Interviewer: A helical histidine sits among the polar and charged side chains of this site, on a YCII-related domain-containing protein from Bacteroidota.

The target sequence, possibly one domain of the protein, is MKNILSTLFVILFAISVSAQETASKDNYEYFVVLYTIGENWDTTRQAHEQLYFKEHSLHLSELRRSEKISIGGRYSDKGMIIVKAKNEGEAKNLVAKDEAIQNKIFKAEIFPFKPFYNGCIE

The starting minibinder is NYTREELLRKALSYIRRLVRAIRAGDEEEALDAEGYARAVLWNYDMQFNENVSEEIFEEAVRSLLRQ

Predicted complex (target, then binder):
């Protein structure tokens, strides 16, 4: 057993894992997820005071942390993300884990997304 | 409607709670506090038509963890 200093070993392991995930991303497709207000949204409450809004924010943060979100934004009174997934079934499964969707605080529509310009919003 | 200052104070309160949970190794509490902090900051961005929630969250967490 090499008692590798935990900091160095963790850093090297994390770098290795990231490189492998980057290489496998060539097999992913993109899907747009369009969020709108669901039937259980309470118009007398602020957004952060909605039931399951906390769970929604954590869901999106986890998707971003695991590098599943290519872009996210607001347009008008709606929200959207572009997710990476192997297929439409996986994209639907990722979105379906959101308790805010399960409890109809938001609705989500999911469509294949085919980018034809490569640009950055910065 | 809350003011900018009220929402930012509310978010910071949840971020302090998050940092305490991280230091205590309380993963369930940390996730709960993170969720509330992010929700309040997204409310801020929605109400004031801004896009600063991720930057504020990350910088505040990073700054408090350094202490």
């Amino acid at each position: 057993m090499k008692n590798i200093l935990s900091t160095l070993f963790v850093i090297l392991f994390a770098i290795s894992v990231s490189a492998q995930e980057t290489a496998s991303k060539d097999n992913y497709e993109y899907f747009v997820v369009l969020y709108t207000i669901g039937e259980n949204w309470d118009t007398t409450r602020q957004a952060h005071e909605q039931l399951y809004f906390k769970e929604h924010s954590l869901h999106l943060s986890e998707l971003r942390r695991s590098e599943k979100i290519s872009i996210g934004g607001r347009y008008s009174d709606k929200g959207m993300i572009i997710v990476k997934a192997k297929n439409e079934g996986e994209a639907k499964n990722l979105v379906a884990k959101d308790e805010a969707i399960q409890n109809k605080i938001f609705k989500a529509e999911i469509f294949p997304f085919k980018p034809f310009y490569n640009g950055c919003i910065e | 409607n809350y003011t900018r200052e009220e929402l930012l104070r509310k978010a910071l309160s949840y971020i302090r709670r998050l940092v305490r949970a991280i230091r205590a190794g309380d993963e369930e509490e940390a996730l709960d506090a993170e969720g509330y902090a992010r929700a309040v900051l997204w409310n801020y961005d929605m109400q004031f038509n801004e896009n600063v929630s991720e930057e504020i969250f990350e910088e505040a967490v990073r700054s408090l963890l350094r202490q």

How do they meet?

Designer: Every structure and outcome here is a prediction, with no binding measurements behind it. That histidine, target His48, touches binder Tyr2, Lys10, Ala39, Val40 and Asn43, and the binder's second helix supplies most of the interface. Each candidate is made from and compared with the best design so far, the template.

Interviewer: What does Leu18Phe/Trp42Asp/Asn49Asp do to the binder?

Designer: It outperforms the start in silico and becomes the template. Trp42 lies against target Phe53, Ser57 and Leu60; the smaller aspartate keeps Phe53 and hydrogen-bonds to Ser57. Loop residue 49 turns a glancing contact with target Arg74 into a salt bridge, while position 18 has no steady contact either way. The polar pairings may explain the gain, but no replacement is isolated.

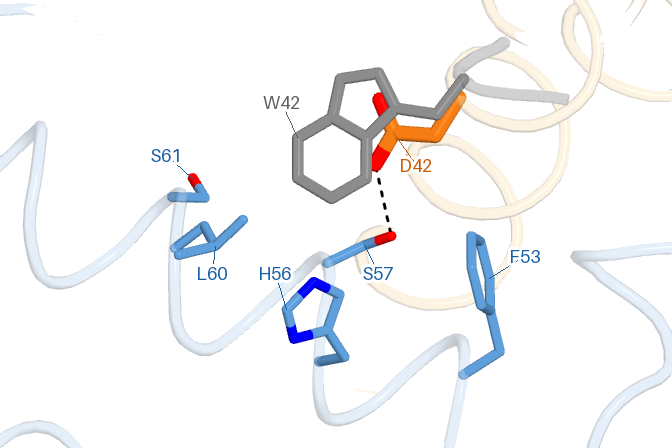
Trp42Asp, with the old side chain gray, the new one orange, and target Phe53, His56, Ser57, Leu60 and Ser61 blue. Only one of the repeated predictions is pictured each time, with dashes for its possible hydrogen bonds; the text goes by what most predictions agree on, which may be fewer bonds.

Interviewer: And Ala39Val/Asn43Leu?

Designer: This underperforms badly in silico, with no reliable placement. Ala39 nestles against target His48, Phe53 and Lys54, and Asn43 hydrogen-bonds to His48 and the target backbone at Ala47 and His48. Valine may crowd its spot, and leucine's side chain cannot make those bonds.

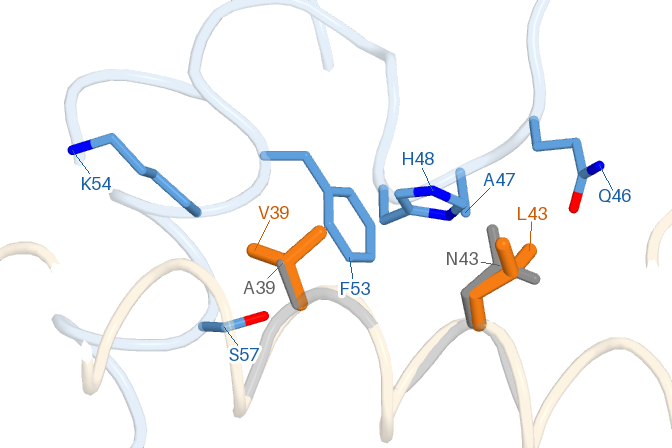
Ala39Val/Asn43Leu laid onto the earlier pose, near target Ala47, His48, Phe53 and Lys54.

Interviewer: What about Tyr2Phe/Asn43His/Met46Ala?

Designer: It underperforms by far in silico, and its pose is uncertain. Phenylalanine lacks the hydroxyl that probably links Tyr2 to target Glu49, histidine reshapes the hydrogen-bonding group at 43, and alanine shortens Met46's reach toward target Ala47 and Phe53. Any of these could matter.

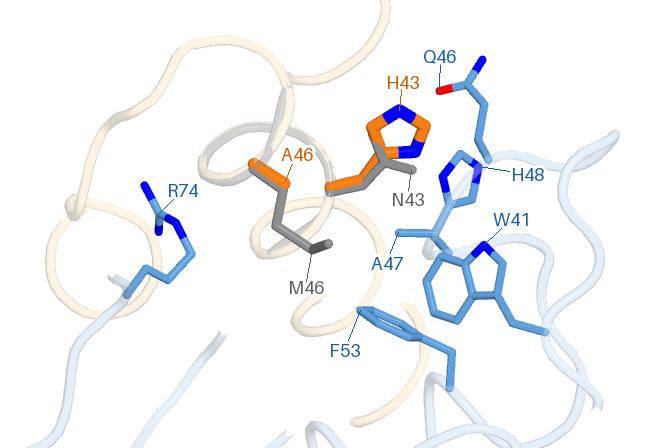
Asn43His/Met46Ala laid onto the earlier pose, near target Ala47, His48 and Phe53.

Interviewer: How does Tyr36Glu/Arg38Asn fare?

Designer: In silico, it underperforms. Glu36 keeps tyrosine's contact with target Lys54 and adds a salt bridge. But Arg38 hydrogen-bonds to target Ser61, which the shorter asparagine only grazes, and binder Glu34 loses its bond to that serine too.

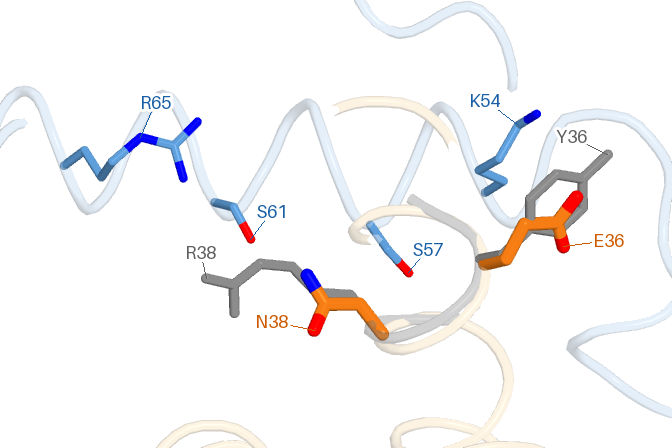
Tyr36Glu/Arg38Asn with target Lys54, Ser57, Ser61 and Arg65.

Interviewer: And Glu34Asn?

Designer: That replacement underperforms severely in silico, leaving no trustworthy pose. Glu34 rests against target Leu58, hydrogen-bonds to Ser61 and pairs with Arg65. Asparagine plausibly lacks the necessary reach or charge.

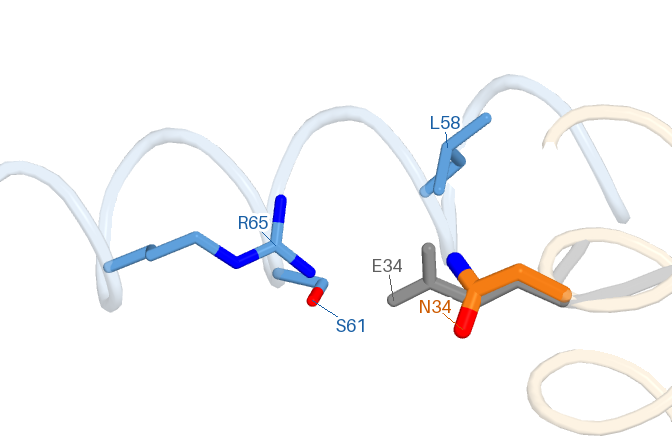
Glu34Asn laid onto the earlier pose, beside target Leu58, Ser61 and Arg65.

Interviewer: What happens with Asn1Arg/Asp45Tyr/Met46Leu?

Designer: The candidate greatly underperforms in silico. Position 1 still only brushes target Gln46. Tyr45 leans on target Arg74 where Asp45 makes a backbone hydrogen bond, and Leu46 leaves target Ala47 and Phe53 for that arginine. Binder Asn43 also loses its bonds to the target backbone, suggesting a disturbance along the helix.

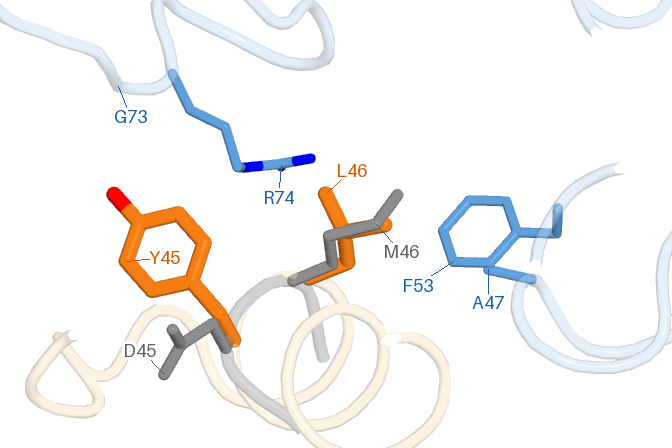
Asp45Tyr/Met46Leu near target Ala47, Phe53 and Arg74, with the old binder laid onto the new pose.

Interviewer: And Arg38Tyr/Asn43Asp/Glu50Trp?

Designer: It underperforms heavily in silico and cannot be placed with confidence. In the template, Arg38 bonds to target Ser61, Asn43 to target Ala47 and His48, and Glu50, through a backbone bond, to target Arg74. Without a pose, the contacts cannot say which change hurts.

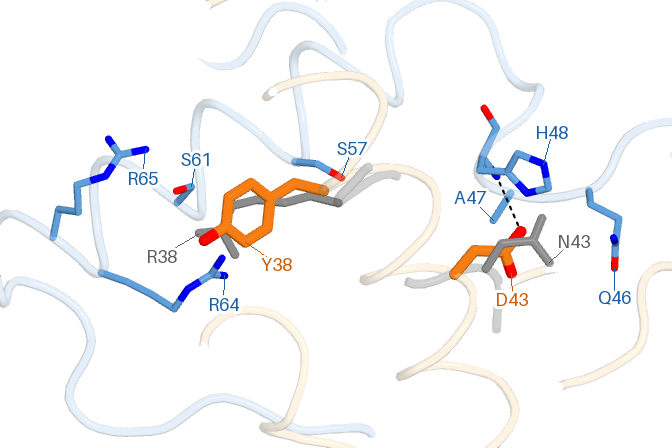
Arg38Tyr/Asn43Asp with target Ala47, His48, Ser61 and Arg65.

Interviewer: What does Gly35Gln do?

Designer: In silico it underperforms sharply, with no dependable arrangement. Gly35 just skims target Lys54 and Leu58, so there is probably little room for a long side chain.

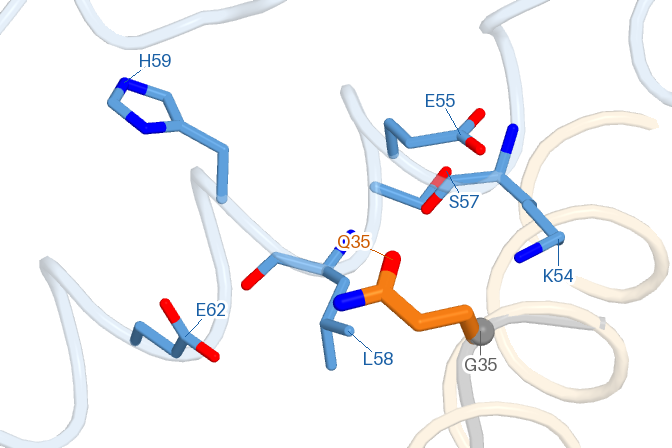
Gly35Gln laid onto the earlier pose, facing target Lys54, Ser57 and Leu58.

Interviewer: And Arg38Asn alone?

Designer: It underperforms by a wide margin in silico. The bond to target Ser61 goes, the pose shifts, and binder Leu31, Ala39 and Met46 lose contact with target Leu58, Lys54 and Phe53, respectively. Arginine's reach seems worth having despite the like charge of nearby target Arg65. The milder loss alongside Tyr36Glu suggests that its salt bridge partly compensates.

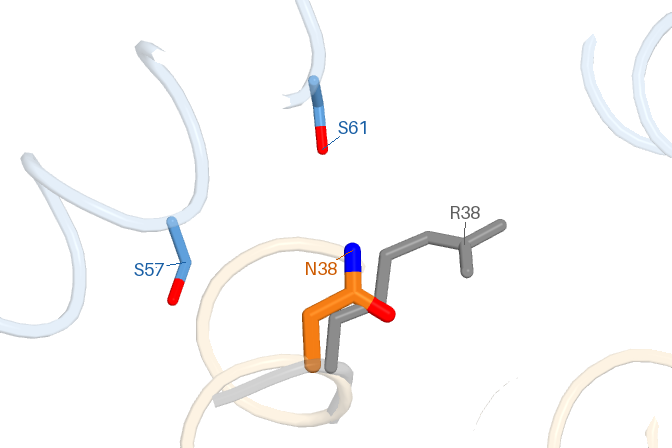
Arg38Asn near target Ser57 and Ser61, with the old binder laid onto the new pose.

Interviewer: And Asn43Asp alone?

Designer: It outperforms the template in silico and is carried forward. Aspartate keeps asparagine's contacts with target Ala47 and His48 and adds a hydrogen bond to target Gln46. Binder Tyr2 and Gln47 also gain bonds to Gln46, and binder Lys10 to His48. A charged acceptor seems to suit this cluster of donors, so the earlier triple's loss probably involves Arg38Tyr or Glu50Trp.

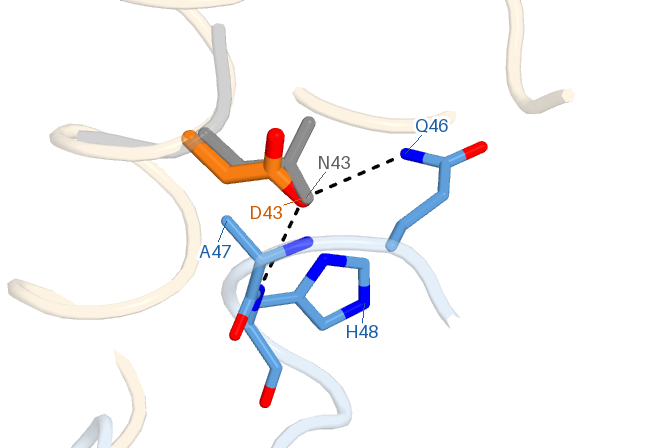
Asn43Asp with target Gln46, Ala47 and His48.

Interviewer: How about Tyr36Arg/Val40Ile/Gln47Asn?

Designer: This underperforms badly in silico, and no clear pose emerges. Arginine brings positive charge where Tyr36 meets target Lys54, isoleucine adds bulk where Val40 meets target His48, and asparagine may fall short of Gln47's bond to target Gln46. All are possible causes.

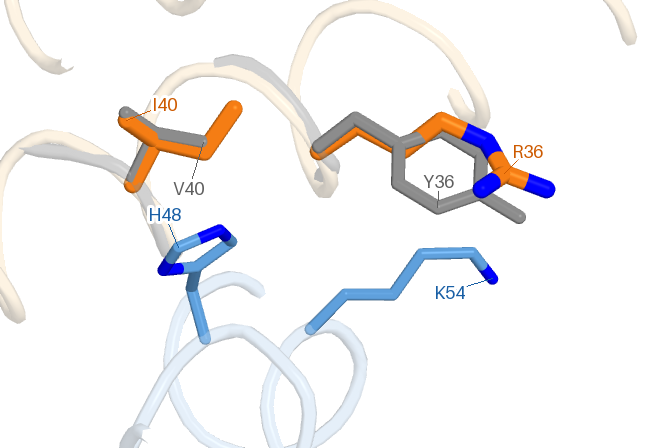
Tyr36Arg/Val40Ile laid onto the earlier pose, beside target His48 and Lys54.

Interviewer: And Tyr2Leu/Asp42Glu/Glu54Pro?

Designer: The combination underperforms severely in silico, its placement unresolved. At stake are Tyr2's contacts with target Gln46, His48 and Glu49, Asp42's bond to target Ser57, and Glu54's salt bridge with target Arg64. Proline could also distort the third helix.

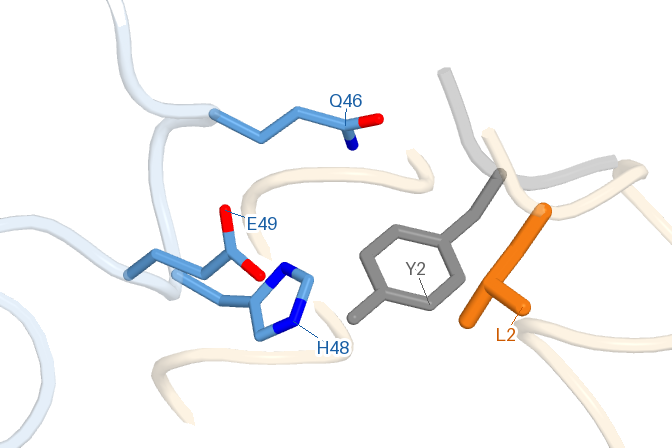
Tyr2Leu laid onto the earlier pose, near target Gln46, His48 and Glu49.

Interviewer: What comes of Asn1Arg/Asp43Asn/Asp49Glu?

Designer: In silico, it greatly underperforms. Arg1 scarcely meets target Gln46, where Asn1 rests, and the bonds gained with Asp43 disappear. Glu49 loses the salt bridge to target Arg74 despite keeping its charge, so length may matter. Binder Asp45 pairs with Arg74 instead, without rescuing the candidate.

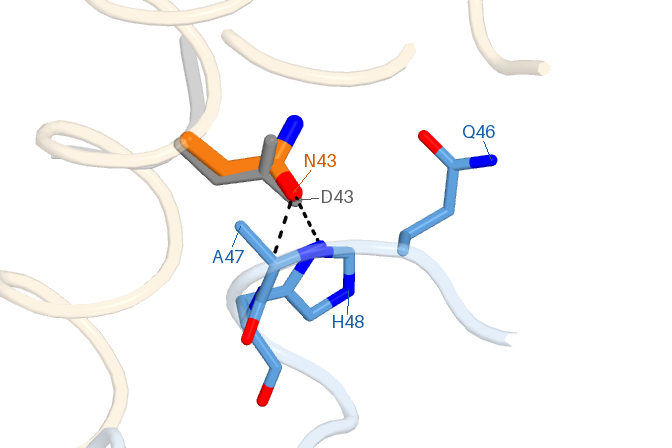
Asp43Asn with target Gln46, Ala47 and His48.

Interviewer: And Asn1Thr?

Designer: It roughly matches the template in silico and is not kept. Threonine only brushes target Gln46, while binder Tyr2 loses its backbone bond there and gains contact with target Glu49. These terminal contacts appear adjustable.

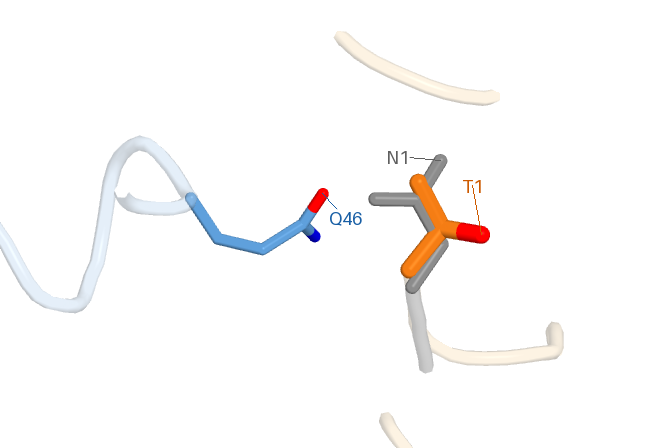
Asn1Thr beside target Gln46.

Interviewer: What about Leu31Tyr/Ser53Ala?

Designer: The pair outperforms in silico and gives the new template. Tyr31, like leucine, lies against target Leu58, perhaps offering it a broader surface. Position 53 has no steady target contact before or after, though alanine may favor the third helix. The contacts alone do not explain the gain.

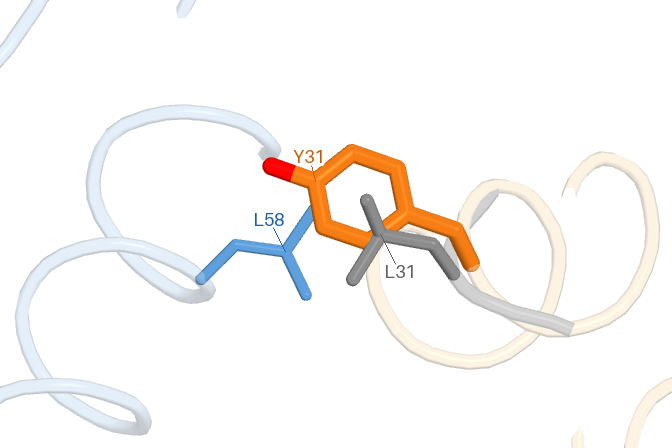
Leu31Tyr beside target Leu58.

Interviewer: And Ser13Ala/Glu55Arg/Glu59Ala?

Designer: It comes out about level in silico, so the template stays. These positions in the first and third helices make no lasting target contact in either version, which fits the result.

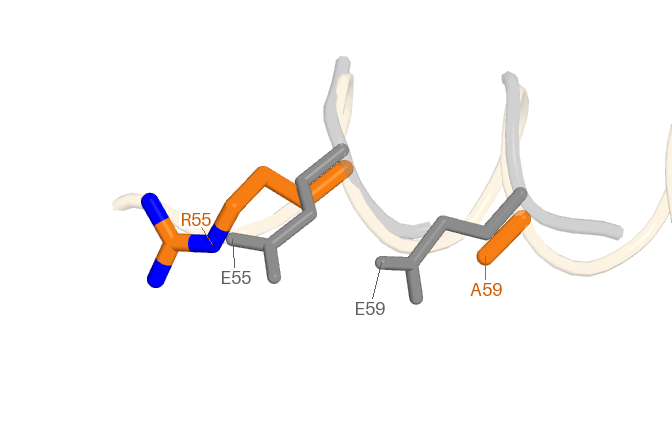
Glu55Arg/Glu59Ala, with no target residue close enough to draw.

Interviewer: How does Tyr31Glu/Asp45Phe do?

Designer: It underperforms heavily in silico. Glu31 still touches target Leu58, though a charge is a poor partner for leucine. Phe45 trades a backbone bond for packing against target Arg74, binder Asp49 loses its salt bridge there, and binder Tyr2 and Asp43 lose bonds to target Gln46. An aromatic at 45 again accompanies a loss, but is not isolated.

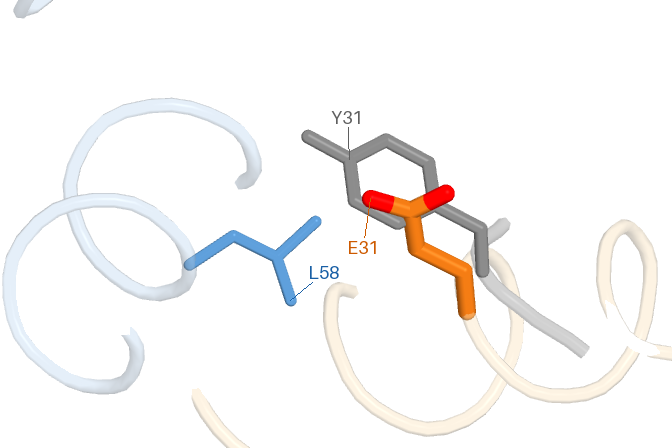
Tyr31Glu beside target Leu58.

Interviewer: And Tyr2Ser?

Designer: In silico it is roughly a tie, and the template is unchanged. Serine gives up tyrosine's contacts with target Gln46 and His48, and binder Asp43 loses its bond to Gln46. Apparently neither the ring nor that bond is essential.

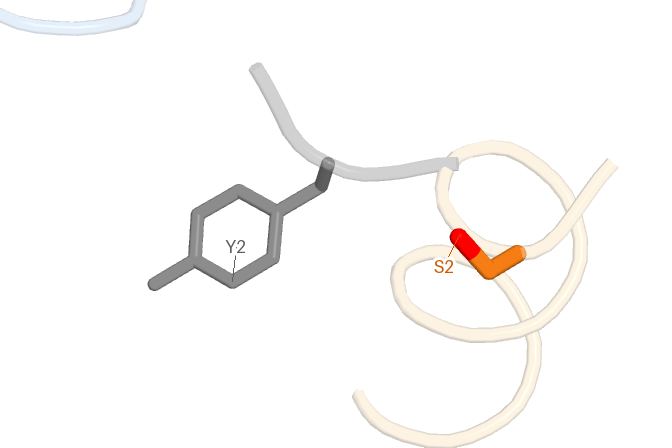
Tyr2Ser, with the old binder laid onto the new pose and no target residue close enough to draw.

Interviewer: Which design is best overall?

Designer: The one carrying Leu18Phe/Leu31Tyr/Trp42Asp/Asn43Asp/Asn49Asp/Ser53Ala. It far outperforms the start in silico, with a confidently predicted interface.

Its sequence is NYTREELLRKALSYIRRFVRAIRAGDEEEAYDAEGYARAVLDDYDMQFDENVAEEIFEEAVRSLLRQ

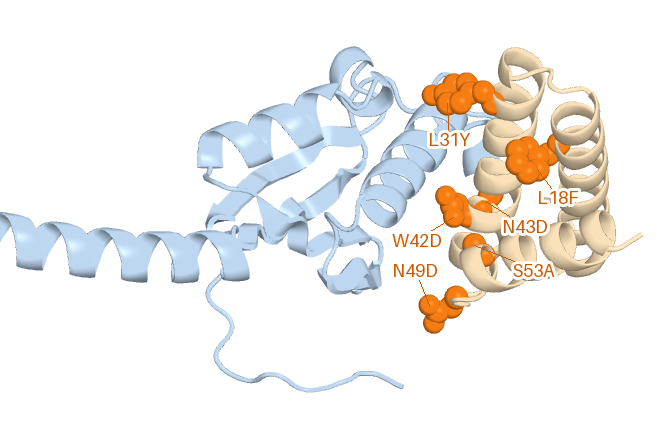
The final complex, with the target pale blue, the binder pale orange and side chains that differ from the start as orange spheres.

Interviewer: What does this target want from a binder?

Designer: The predictions favor a closely fitting helix with well-placed polar groups. Single replacements support aspartate at binder position 43 against target Ala47 and His48, arginine at 38 reaching target Ser61, and glutamate at 34 and glycine at 35 near target Leu58. Combined replacements suggest, less firmly, aspartate at 42 for target Ser57, aspartate at 49 for target Arg74, and tyrosine at 31 for target Leu58, while keeping binder Ala39 small and Met46 against target Ala47 and Phe53.

They disfavor a long side chain at 35, shortening 34 or 38 to asparagine and, tentatively, aromatics at 45 or extra bulk at 39 and 40. Binder positions 1, 2, 13, 55 and 59 appear to tolerate some change.